# An antibody against a Pseudidiomarina Fe-S metabolism protein

A cysteine sits between a glycine and a glutamate in a loop of the target, an Fe-S metabolism associated domain-containing protein from Pseudidiomarina. That loop and the helices nearby form the site addressed by an antibody Fv. Every structure and binding outcome here is a computer prediction, with nothing measured.

Target sequence: MVYGKLNESDLLALQTAAQAQPQRLKFVIAQAANLPAFADALRVPANEVHGCEAQVWLVCSWQQKQMQLQLDSASRVVKGLLALIYQALHGATPAQVNAFDLDALLAALGLQDMVSVSRRNGLRAVVAAIQAQAMTS

Starting antibody: VH: QVQLVQSGAEVKKPGASVKVSCKASGYDFTYQFMHWVRQAPGQGLEWMGYILPFDGITEYNQKFKDRVTMTRDTSTSTVYMELSSLRSEDTAVYYCARITSGPNENSYWGQGTLVTVSS VL: DVVMTQSPLSLPVTLGQPASISCRSSQSLVDVDGEIFLHWFQQRPGQSPRRLIYKLSERASGVPDRFSGSGSGTDFTLKISRVEAEDVGVYYCSQFLELPYTFGGGTKVEIK

Numbering runs sequentially along each chain. Each step is compared with the template, the best design up to that point.

## The light-chain loop around R119

The first step swaps V to I at light-chain position 32 and is predicted to be beneficial. Both side chains rest against the target's M114. Isoleucine keeps valine's branched shape and adds a carbon, which may fit the flexible, nonpolar methionine more closely. I32 enters the template.

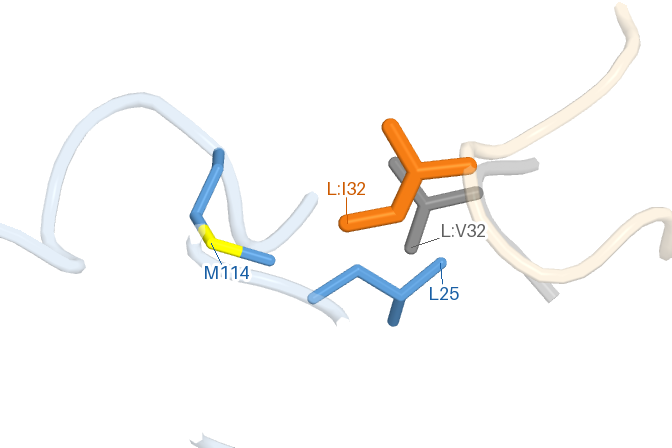
Light-chain V to I at position 32 near L25 and M114, with the old side chain gray, the new one orange and target residues blue. The close-ups each come from a single predicted structure, whose polar contacts are dashed; the discussion ignores those that don't recur across predictions.

Swapping D to H at light-chain position 33 is predicted to be strongly deleterious. The aspartate lies against the target's V77 and forms a salt bridge with R119. Histidine is bulkier and mostly uncharged, so the loss of that pairing is a plausible cause, although the variant cannot be placed reliably on the target. D33 stays.

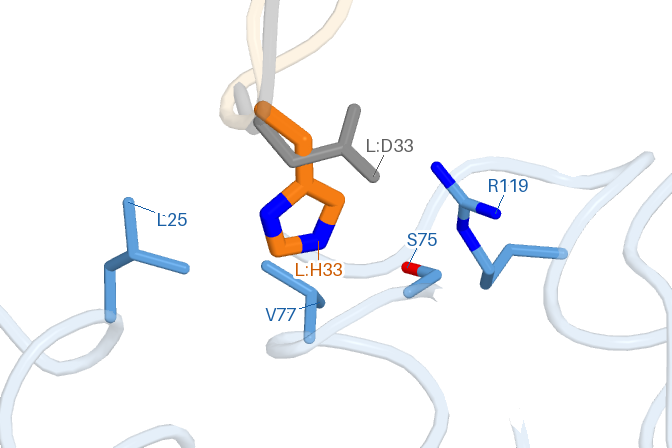
Light-chain D to H at position 33, overlaid on the template's pose, with target L25, S75, V77 and R119.

## The helical face around R124 and A128

At heavy-chain position 57, I to Y is predicted to be beneficial. Old and new residues both lean on the target's R124. An aromatic ring offers a broad face to arginine's long stem and flat charged tip, which may explain the gain. Y57 is carried forward.

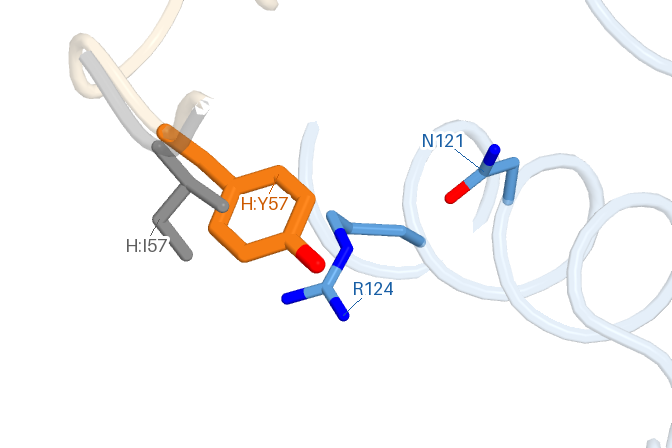
Heavy-chain I to Y at position 57, with target N121 and R124.

The next step combines heavy-chain Y to V at position 31 and L to I at position 52 with light-chain D to S at position 31 and F to N at position 37. The predicted effect is strongly deleterious, and no dependable binding arrangement emerges.

In the template, heavy-chain Y31 covers the target's A128, A129 and A132, and heavy-chain L52 meets R124. Light-chain D31 hydrogen-bonds to S116 and pairs with R119, while light-chain F37 lies against S118. Removing two rings and a charge could weaken several patches at once, but no single swap can be blamed. None is kept.

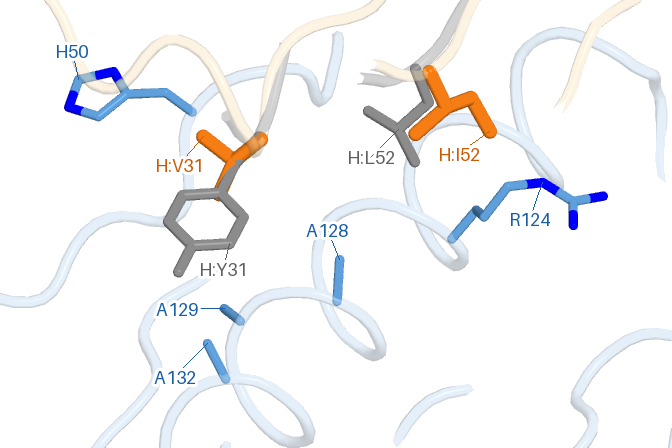
Heavy-chain Y to V at position 31 and L to I at position 52, overlaid on the template's pose, with target H50, R124, A128, A129 and A132.

A lone swap of F to L at heavy-chain position 54 is also predicted to be strongly deleterious. The phenylalanine spreads across the target's A128, Q131, A132 and M135, whereas the leucine variant has no trustworthy pose. Alanines leave a shallow surface, and leucine may lack the breadth to cover it. The template retains F54.

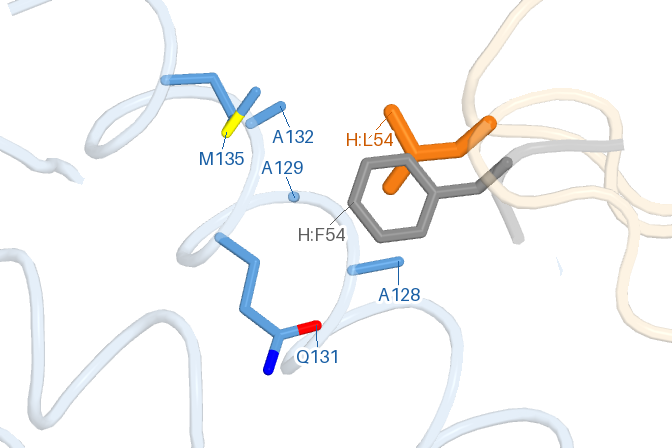
Heavy-chain F to L at position 54, with target A128, A129, Q131, A132 and M135.

The reverse exchange, L to F at heavy-chain position 52, is predicted to be beneficial. Leucine reaches only the target's R124, while phenylalanine extends to A128 as well, suggesting better coverage of the helix. Elsewhere, heavy-chain G102 gains a backbone hydrogen bond with the target's loop cysteine, C52, and heavy-chain Q32 and P103 lose contact with H50 and E53, respectively. F52 joins the template.

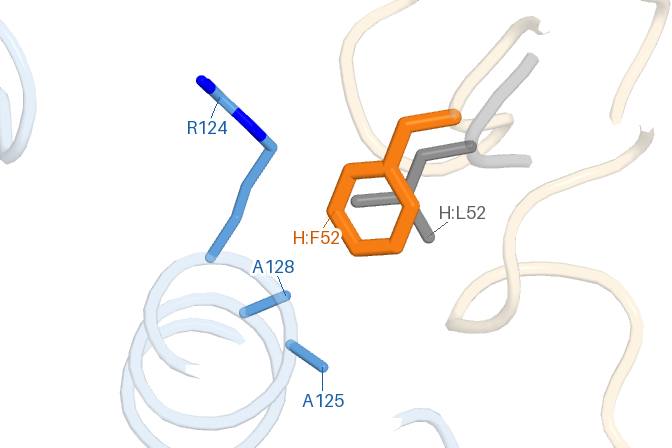
Heavy-chain L to F at position 52, with target R124, A125 and A128.

Heavy-chain D to N at position 55 and Y to N at position 57, together with light-chain A to D at position 60 and L to D at position 99, are predicted to be deleterious. On the heavy chain, Y57's contact with the target's R124 disappears, as does the faint one made by D55. Light-chain D99 only grazes the target's V117, where leucine sat firmly, and position 60 has no lasting contact in either form.

The backbone bond to C52 is also lost, despite new contacts with H50 and S116. Poorer coverage of R124 and V117 is a reasonable explanation, but the swaps are not separated. The template is unchanged.

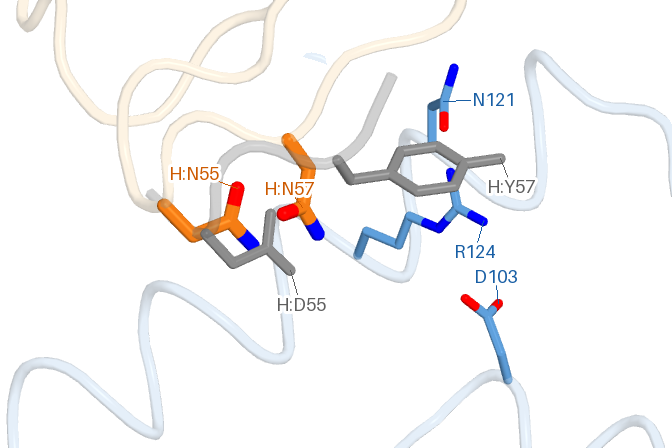
Heavy-chain D to N at position 55 and Y to N at position 57, with target D103, N121 and R124.

## The cysteine loop and the neighboring helix

For G to Y at heavy-chain position 102, the prediction is neutral. Tyrosine preserves the backbone bond to the target's C52, hydrogen-bonds to E48 and spreads over H50, C52, A54 and Q55. Meanwhile heavy-chain F33 loses R124 and heavy-chain F54 loses Q131, which may offset the gains. A richer set of local contacts need not improve the whole interface, and G102 remains.

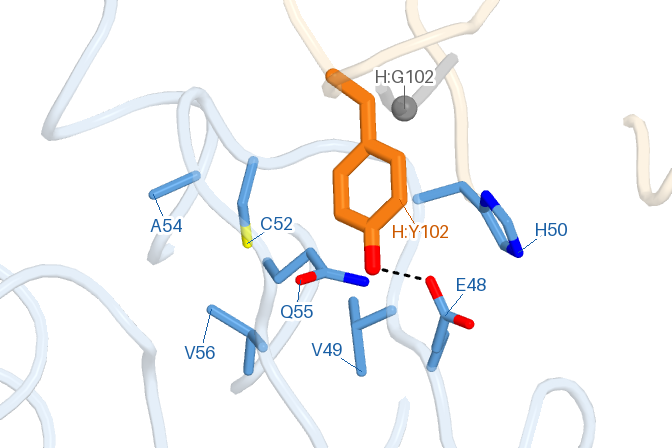
Heavy-chain G to Y at position 102, with target E48, V49, H50, C52, A54, Q55 and V56.

F to R at heavy-chain position 33 is predicted to be strongly deleterious. The phenylalanine sits against the target's N121 and R124; with arginine, the complex cannot be modelled with confidence. The swap removes a ring and probably brings a positive charge close to R124, and either could be costly. F33 is retained.

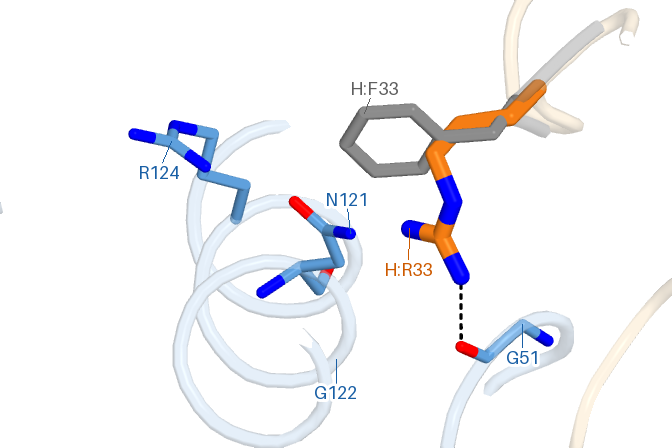
Heavy-chain F to R at position 33, with target G51, N121, G122 and R124.

A beneficial effect is predicted for Y to M at heavy-chain position 31. Tyrosine touches the target's A128 and A132, while methionine settles against A128 and A129. Its flexible, nonpolar chain may follow this alanine patch more closely. Other heavy-chain changes could contribute: D55 gains a salt bridge with R124 and Q32 regains H50, although F33 loses R124. The template now carries M31.

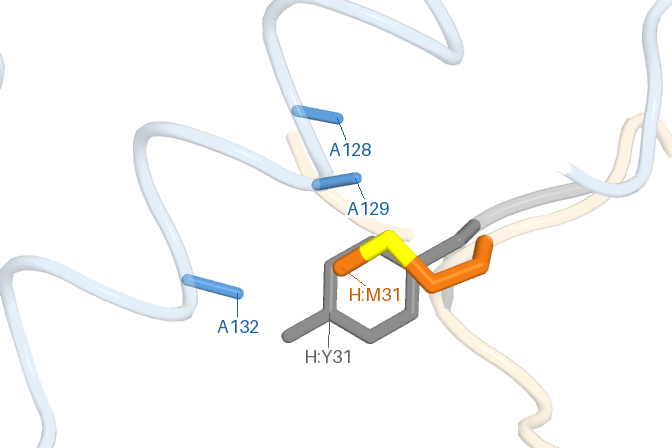
Heavy-chain Y to M at position 31, with target A128, A129 and A132.

## Charged partners at R119, E48 and E53

D to E at light-chain position 33 comes out neutral in the prediction. Glutamate keeps the salt bridge with the target's R119, the hydrogen bond to S75 and the contact with V77, and it also bonds to V77's backbone. Nearby, light-chain D31 loses its hydrogen bond to S116. Taken with the histidine result, this suggests that negative charge matters more here than exact length. The template keeps D33.

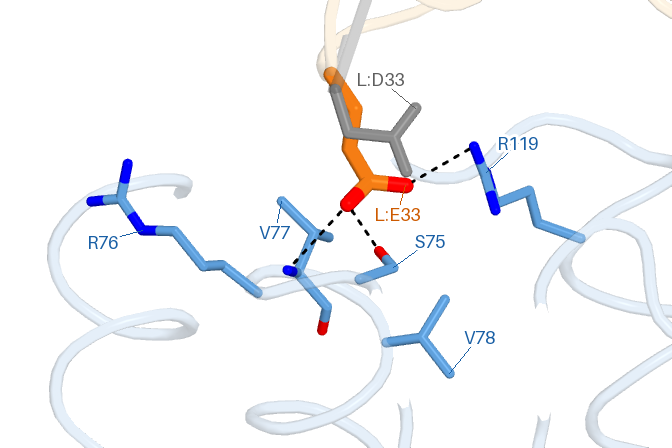
Light-chain D to E at position 33, with target S75, R76, V77, V78 and R119.

The following step joins heavy-chain G to S at position 102 and N to R at position 104 with light-chain D to E at position 33 and F to Y at position 37. The combination is predicted to be beneficial.

Heavy-chain N104 has no stable target partner, but R104 forms a salt bridge with E48, hydrogen-bonds to the backbone of C52, E53 and A54, and lies along Q55. Arginine's charge and hydrogen-bond donors are well suited to this acidic loop. Heavy-chain S102 rests on the target's G51, which glycine only brushed.

Light-chain Y37 keeps the ring contacts with the target's E53 and S118 and adds a hydrogen bond to E53, which also gains a salt bridge from light-chain K55. Light-chain E33 still pairs with R119 but loses the bond to S75. Because that swap is neutral alone, the gain probably involves the other three, though their shares are unknown. All four enter the template.

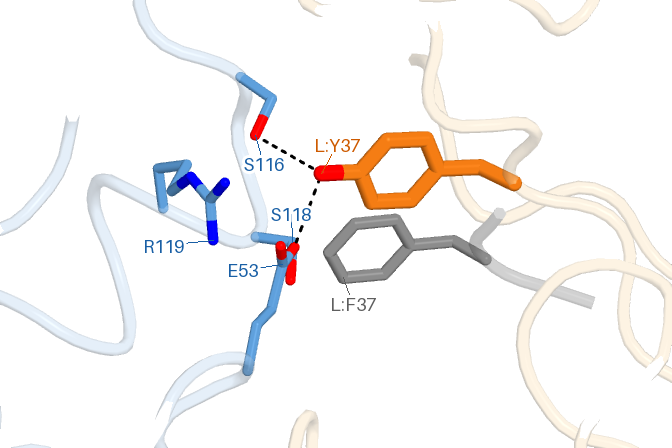
Light-chain F to Y at position 37, with target E53, S116, S118 and R119.

## Around V117 and H50

At light-chain position 101, Y to R is predicted to be neutral. Tyrosine only skims the target's V117 and N121, and arginine does much the same while also brushing S118. Such loose contact may explain why a large chemical change matters so little. Y101 stays.

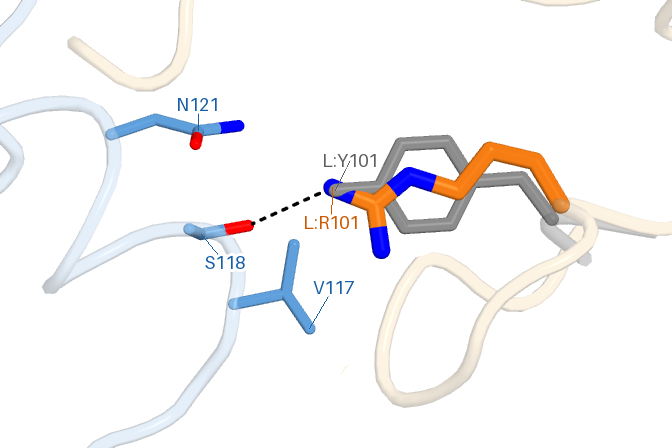
Light-chain Y to R at position 101, with target V117, S118 and N121.

A heavy-chain step of M to F at position 31, Q to F at position 32, S to M at position 101 and E to D at position 105 is predicted to be deleterious. F31 touches the target's A128 and A132, as the earlier tyrosine did, giving up methionine's contact with A129. F32 meets H50 more fully than glutamine does. M101 lies against E53 and S118 but lacks serine's hydrogen bond to S118, while D105 preserves glutamate's bonds to H50 and the G51 backbone.

The lost hydrogen bond and the return to a ring at position 31 are both plausible costs, but neither is isolated. These swaps are discarded.

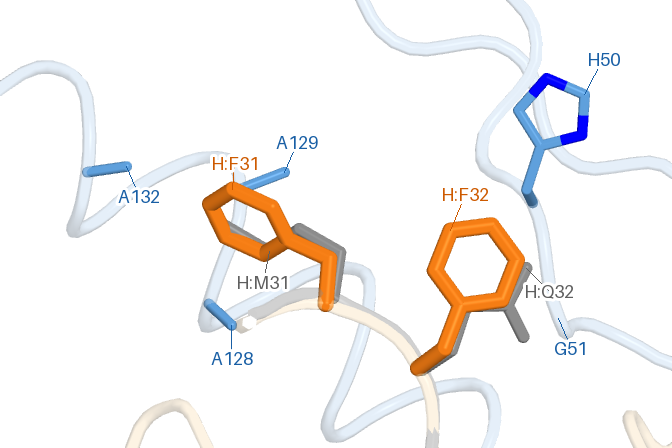
Heavy-chain M to F at position 31 and Q to F at position 32, with target H50, G51, A128, A129 and A132.

## The assembled interface

The best design carries heavy-chain M31, F52, Y57, S102 and R104 with light-chain I32, E33 and Y37. Its interface is modelled with confidence, and it is predicted to bind far better than the starting antibody.

Final antibody: VH: QVQLVQSGAEVKKPGASVKVSCKASGYDFTMQFMHWVRQAPGQGLEWMGYIFPFDGYTEYNQKFKDRVTMTRDTSTSTVYMELSSLRSEDTAVYYCARITSSPRENSYWGQGTLVTVSS VL: DVVMTQSPLSLPVTLGQPASISCRSSQSLVDIEGEIYLHWFQQRPGQSPRRLIYKLSERASGVPDRFSGSGSGTDFTLKISRVEAEDVGVYYCSQFLELPYTFGGGTKVEIK

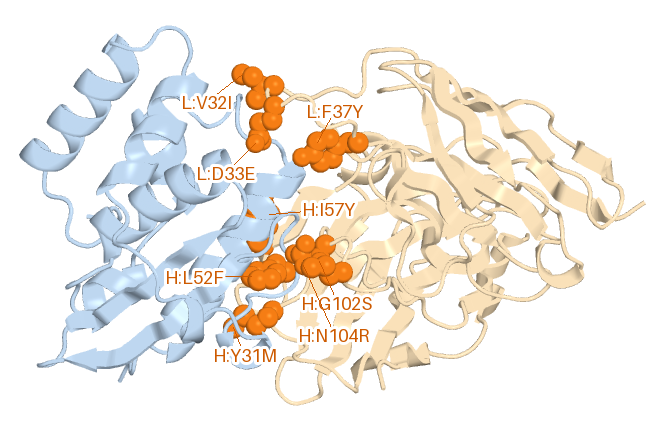
The final complex, with the target pale blue, the antibody pale orange and side chains that differ from the start as orange spheres.

Along the target's helical face from N121 to A132, the predictions favor aromatic rings at heavy-chain positions 33, 52, 54 and 57, with flexible methionine at 31 and D55 available to pair with R124. On the light chain, they favor an acid of either length at 33 for R119 and isoleucine at 32 against M114, with leucine retained at 99 against V117.

The cysteine loop appears to suit positive charge and hydrogen-bond donors, supplied by heavy-chain R104 and light-chain Y37 and K55, although the evidence comes from a combined step. Heavy-chain S101 and E105 add hydrogen bonds to the target's S118 and H50.

The predictions argue against trading the ring at heavy-chain position 54 for leucine, placing arginine at heavy-chain position 33, or replacing the acid at light-chain position 33 with histidine.